The target is a cyclin from Paramecium, a member of the protein family best known for switching on cyclin-dependent kinases. The site is a patch of helices and adjoining loops where aromatic and aliphatic side chains sit among charged ones. The design is a 79-residue minibinder that meets it mainly with two helices.

Target sequence: MTSALDYNVDQTSEMFLKLSGQIIYRWNSSGKICKFSQRTLPKIGYSDYLKRLLLYSDCSIQCYAIVLIYLDRFTTKNEHLWLDQASLYTLTLVLLVICIKFWDDHKYQNKYFAKLGGISLRLLNEMELEVLELLNYDLFVSEDLIFRYMKYFS

Starting binder: REERIERLYKLFRKLFREVYIEFKKSGKGGEAYAKFLEIFREIWRGLNFFDDDDDDDDDDDELEEWLQEKLKEVREILQ

The two are predicted to dock like this:
Amino acid sequence: MTSALDYNVDQTSEMFLKLSGQIIYRWNSSGKICKFSQRTLPKIGYSDYLKRLLLYSDCSIQCYAIVLIYLDRFTTKNEHLWLDQASLYTLTLVLLVICIKFWDDHKYQNKYFAKLGGISLRLLNEMELEVLELLNYDLFVSEDLIFRYMKYFS
Amino acid sequence: REERIERLYKLFRKLFREVYIEFKKSGKGGEAYAKFLEIFREIWRGLNFFDDDDDDDDDDDELEEWLQEKLKEVREILQ
């Protein structure tokens, strides 16, 4: 699989932002309160947050394609949940951590990812398990589907 | 120490994917899938616990044996 160093971080981040925005727009019509709500909005904008995750998570670019697939599954399975802006940051981080643990090399402990994502280790640990439950552990993605998503990042 | 834990994680992820894919191919659902998810959940929590634990390095052989037993339980569901 192509490594993160073989493609443009800015282009990848902007395409991720575009595709995730389409998924979230479809989802956020419900008005129900999000279980992952946080009171602290990160200072960093979401696009720059995605760039930080891509640069410092040390994962292959296919993980970002899989995270988009997981985000789509999450929203489809939980269509009555609502995310505030801060919760979207955390959900993205958590999906990336789950993706790395299932698909890629596990080089860093959760405390590294918590620091990278700007949340407490306790919150990351709790949300990791909760997001897995809300995905019903539906983690497998076919190579064909990954390949189709990868075309948007190349 | 951290390299040994990472090697165990790499082994466990590989076995996980192989068994998970085998289960999805089997077509089993319902209670079999619920049992599989319960074991998968236990494995996921256990790996995170051992990954974060600083004081049990000497138990890596027990961790590997524990994981092999859990994967055996999953394979029995597939049969």

All structures and binding effects here are computed predictions, not laboratory findings. Residues numbered above 79 belong to the target; lower numbers, including every swap, belong to the binder.

We begin with R13S+L37G+N48R+D52V. On helix 1, R13 touches the target's F102 and hydrogen-bonds to the D104 backbone. On helix 2, L37 rests on Y137, N48 hydrogen-bonds to K101 and E128, and D52 grazes the surface. Binding-wise, the variant is predicted to be severely impaired. No reliable pose emerges, so blame is hard to assign, though serine loses reach and glycine tends to destabilize helices.

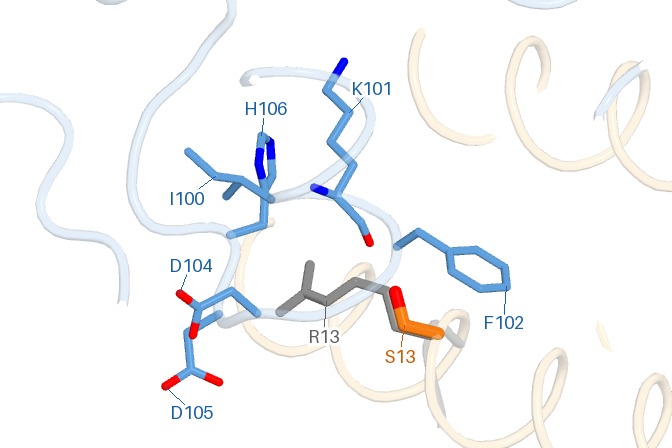
R13S near the target's F102 and D104, laid onto the earlier pose, with the old side chain gray, the new one orange and target residues blue. Only one of the repeated predictions is pictured each time, with dashes for its possible hydrogen bonds; a bond that most other predictions lack is treated as absent in the text.

Next, from the starting design again, comes E2L+E6S+F12M+L37V. E6 hydrogen-bonds to the target's H106 backbone and L37 touches Y137, while E2 and F12 have no lasting contact. Per the model, these swaps probably boost affinity, making this the best design so far. V37 still reaches Y137, and the other new residues make no steady contact. The binder's Y20 gains contacts with L139 and the F140 backbone, so the benefit may be indirect.

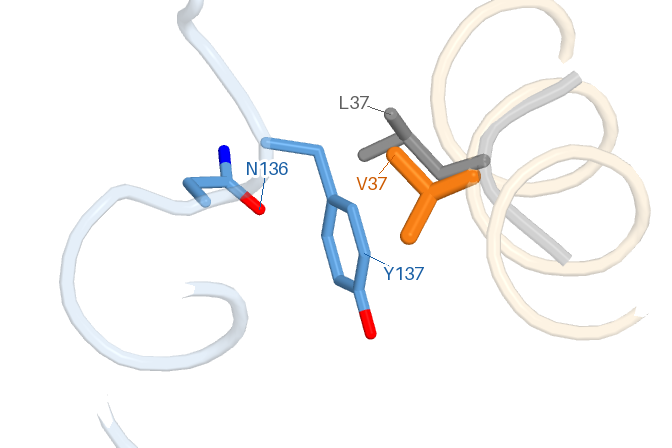
L37V beside the target's N136 and Y137.

F40M+W44Y changes two aromatics on helix 2. F40 lies against the target's Y137 and L139, while W44 touches I98, K101, F102, L132 and L139 and hydrogen-bonds to E128. With these swaps, the binder is expected to grip the target worse. M40 only brushes Y137, and Y44 keeps the hydrogen bond but touches just E128 and L132. Tyrosine's single ring probably cannot span this largely hydrophobic patch.

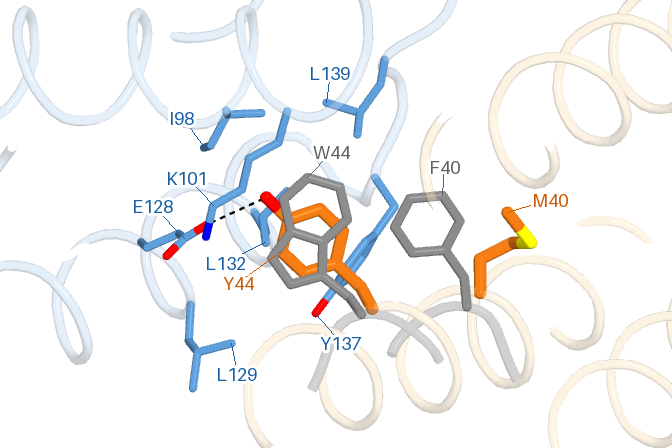
W44Y and F40M among the target's I98, K101, E128, L132, Y137 and L139.

In R13L+Y20W, the outgoing R13 lies against the target's similarly charged K101. Y20 touches F102, L139 and F140 and hydrogen-bonds to the backbone of that last pair and Y137. The variant's modelled grip loosens. L13 finds F102 and W103, but W20 keeps only F140. Lost hydrogen bonding may outweigh the relief of separating like charges.

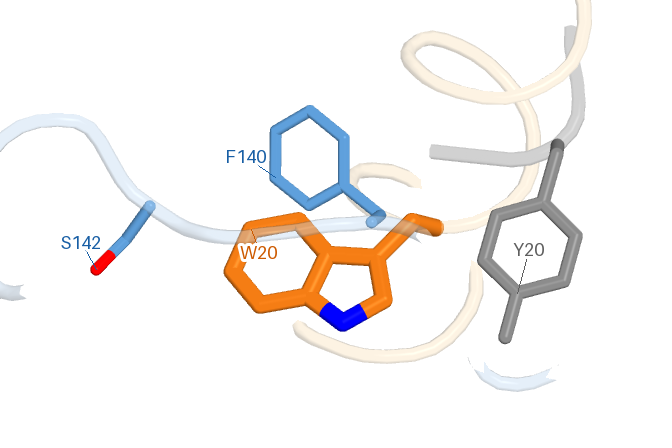
Y20W near the target's F140 and S142, with the old binder laid onto the new pose.

K24Q+Y33Q+F40L replaces a lysine that pairs with the target's D138 and touches F140, a tyrosine bonded to the N136 backbone, and the phenylalanine against Y137 and L139. Predicted binding is impaired. Neither glutamine holds a contact, and L40 keeps only Y137. The lost salt bridge and hydrogen bond are plausible costs.

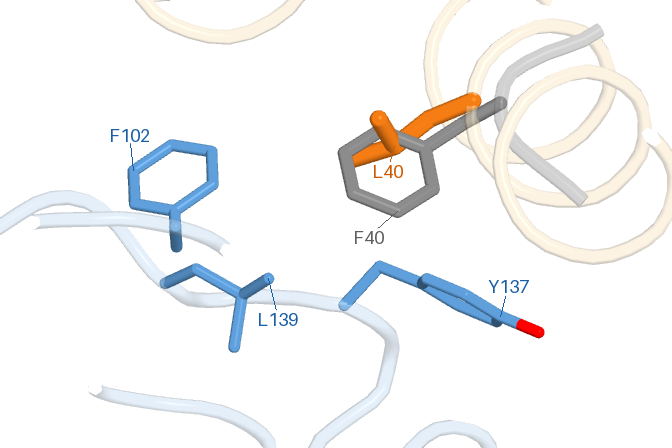
F40L with the target's F102, Y137 and L139.

K10S+Y20L alters a lysine that skims the target's H106 and the tyrosine bonded to the backbone around L139. Per the model, the pair probably lowers affinity. The binder shifts, S10 makes no steady contact, and L20 touches only F140. Leucine has no polar group to take over the hydrogen bonds, which may contribute.

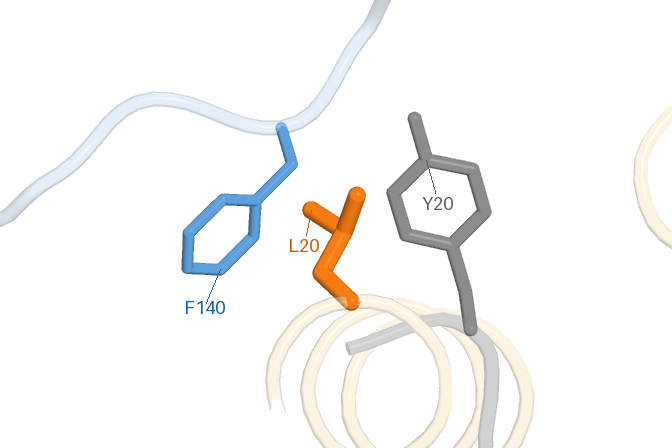
Y20L beside the target's F140, with the old binder laid onto the new pose.

I21R+R41E+W44F involves I21, which touches the target's F140, R41, which pairs with E133 and bonds to Y137, and the broadly engaged W44. This binder is predicted to grip far worse, and no dependable pose is found. E41 would face the like-charged E133, and phenylalanine offers less surface than tryptophan. Either could be costly.

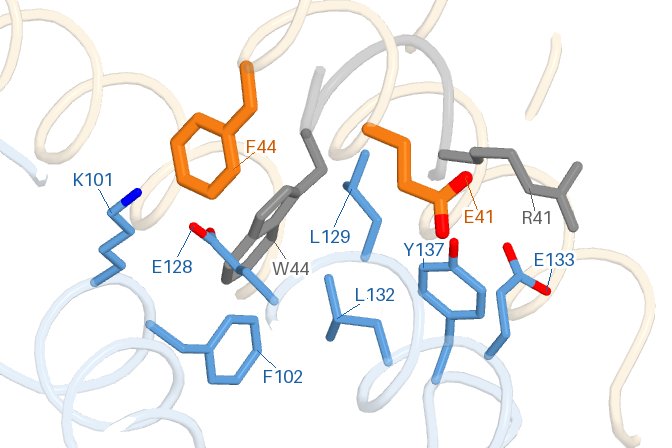
W44F and R41E near the target's K101, L132, E133 and Y137, laid onto the earlier pose.

R13D+R17S+V37S+R41M removes arginines beside the target's K101, F102 and E133, along with the valine on Y137. The computed grip loosens drastically. Without a trustworthy pose, the cause is uncertain, but methionine cannot form R41's salt bridge, and serine is probably too short to copy R17's hydrogen bond to the F102 backbone.

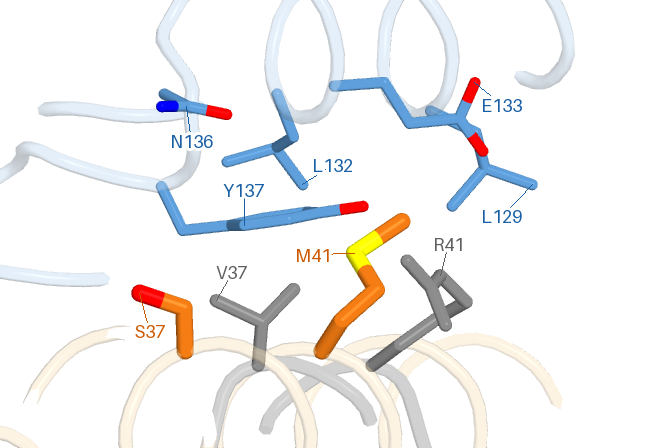
R41M and V37S near the target's E133, N136 and Y137.

Y20R+D53Q swaps the tyrosine at the target's L139 and F140, plus a loop aspartate that grazes Q109. Predicted binding is essentially unchanged, and the best design so far stays. The pose shifts, R20 touches F140, and the backbone of Q53 hydrogen-bonds to Q109. That bond may offset the losses, or Y20's hydrogen bonds may matter less than they seemed to.

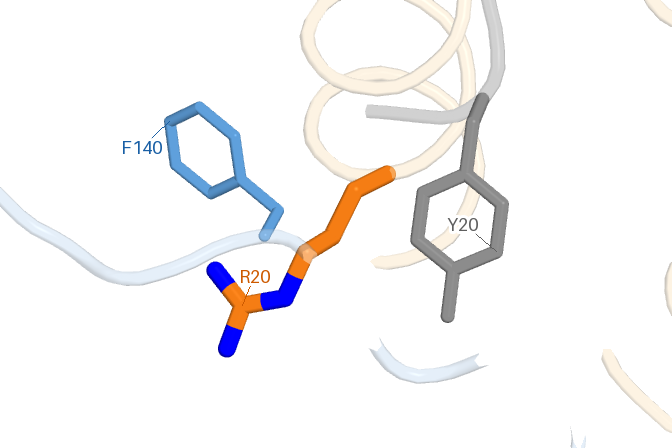
Y20R beside the target's F140, with the old binder laid onto the new pose.

F40Q+N48I+F49Y reworks helix 2. F40 touches the target's Y137 and L139, N48 hydrogen-bonds to K101 and E128, and F49 has no steady partner. Per the model, the combination probably raises affinity, and it becomes the best design so far. In a shifted pose, Q40 retains Y137, I48 lies against N125, E128 and L129, and Y49 reaches N125 and L129. The binder's Y9 now hydrogen-bonds to K101. Better cover over L129 may explain the gain, and position 40 evidently need not be aromatic.

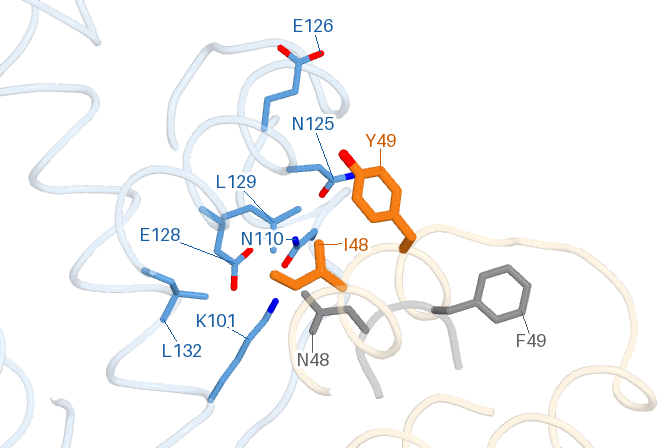
N48I and F49Y near the target's K101, N125, E128 and L129.

W44I+D54S replaces the tryptophan, now against the target's K101, L132, Y137 and L139, and a loop aspartate paired with K111. The binder's predicted hold is far worse. I44 reaches only Y137, and S54 loses the salt bridge. Every variant that shrinks W44 has fared worse, which suggests its broad ring matters, though it never changes alone.

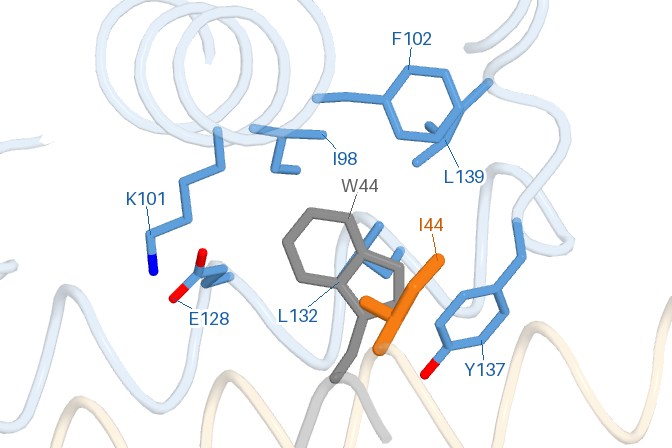
W44I among the target's K101, F102, L132, Y137 and L139.

I5L+R13K makes conservative changes on helix 1. I5 has no lasting contact, while R13 touches the target's F102, pairs with D105 and hydrogen-bonds to the backbone of K101, F102 and D104. The modelled grip tightens, giving a new best design so far. L5 reaches H106, and K13 keeps the F102 contact and the D104 bond. Leucine's added contact and greater liking for helices may help, since lysine shows no obvious gain.

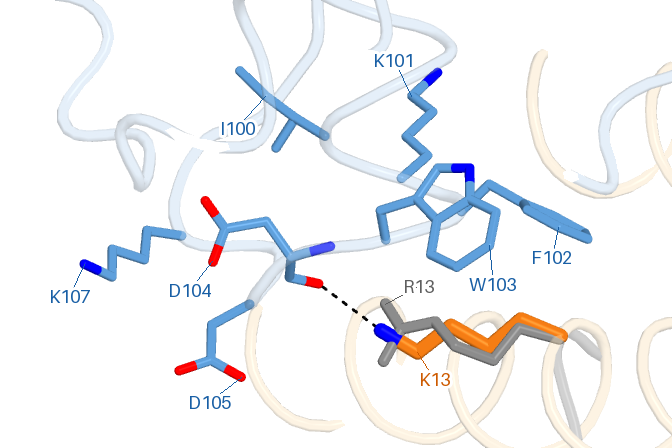
R13K beside the target's K101, F102, D104 and D105.

Y9L+M12L+R17E+D51F touches both helices. Y9 bonds to the target's K101 and lies against H106, M12 grazes F102, R17 engages F102, W103 and F140, and D51 hydrogen-bonds with Q109 and N110. Binding is predicted to be badly impaired. L9, L12 and E17 hold no steady contacts, and F51 merely brushes Q109. Losing polar anchors at several places together is the likely cause.

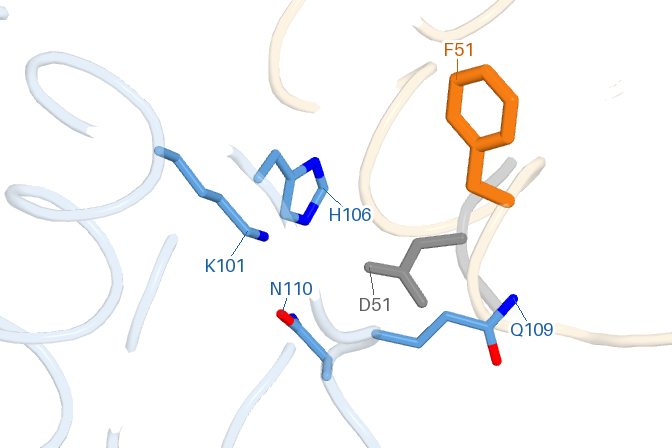
D51F near the target's H106, Q109 and N110.

K28A+I43V changes a loop residue and a helix 2 residue, neither in steady touch with the target. Per the model, affinity probably stays about the same, and the swaps are not kept. The new residues make no steady contact either, which fits the neutral result.

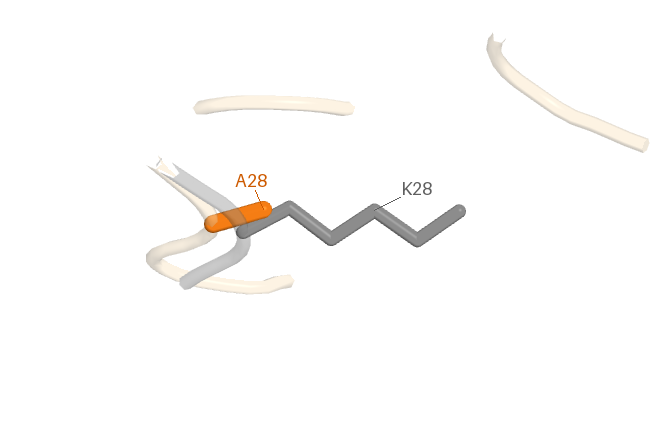
K28A, with no target residue close enough to draw.

Y9H+D51T revisits the tyrosine at the target's K101 and H106 and the aspartate at Q109 and N110. This binder is expected to grip worse. H9 keeps H106 but loses K101, T51 only skims Q109, and the binder's L2 and L5 lose contacts. Histidine probably lacks tyrosine's reach, and threonine may fit the target's loop less well than aspartate.

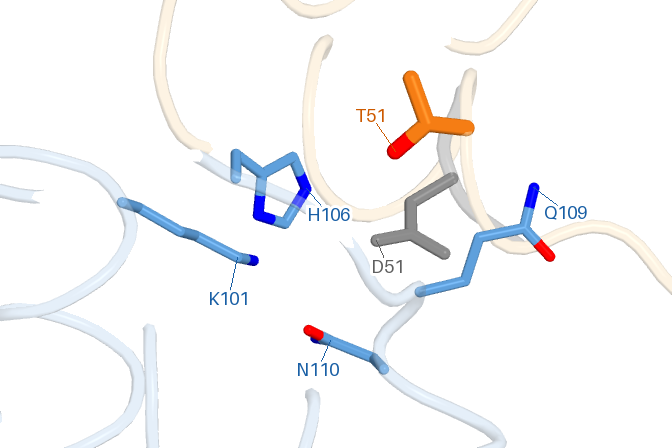
D51T near the target's H106, Q109 and N110.

I21K+D53S swaps an isoleucine on the target's F140 and a loop residue with no steady partner. The predicted grip neither tightens nor loosens appreciably, so the swaps are dropped. S53 stays unengaged, and K21 still touches F140, its carbon chain presumably standing in for isoleucine.

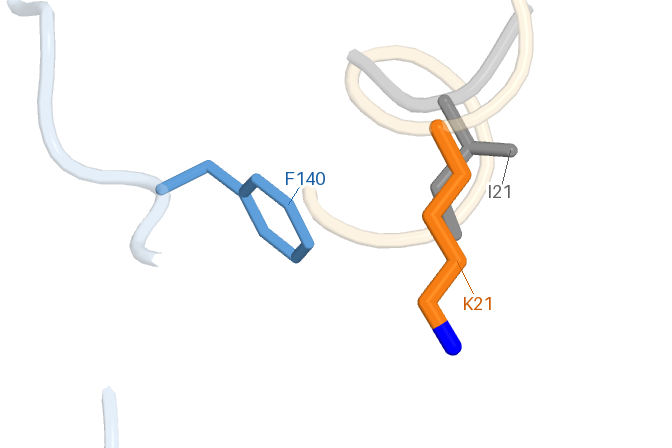
I21K beside the target's F140.

The best design overall is the I5L+R13K variant, which also carries E2L+E6S+F12M+L37V and F40Q+N48I+F49Y. It is predicted to bind far better than the start, with a confidently modelled interface.

Final binder: RLERLSRLYKLMKKLFREVYIEFKKSGKGGEAYAKFVEIQREIWRGLIYFDDDDDDDDDDDELEEWLQEKLKEVREILQ

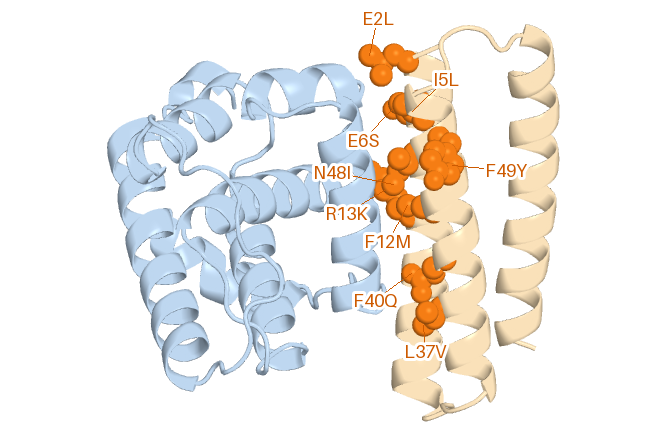
The final complex, with the target pale blue, the binder pale orange and side chains that differ from the start as orange spheres.

So what does this cyclin want? Bearing in mind that swaps always came in groups, the predictions favor a helix 2 with tryptophan at 44 across the target's K101, L132, Y137 and L139, and arginine at 41 opposite E133. Around them, valine at 37 and glutamine at 40 suit Y137, isoleucine at 48 covers L129, and aspartate at 51 meets Q109 and N110.

On helix 1, they favor leucines at 2 and 5 along the target's loop from H106 to Y108, tyrosine at 9 reaching K101, and long, positively charged side chains at 13 and 17 that touch F102 and bond to nearby backbone. Beside F140, position 20 does best with tyrosine or perhaps arginine, and 21 accepts isoleucine or lysine. The predictions argue against shrinking W44, removing the positive charge at 13, 17 or 41, and replacing Y9 and D51 together.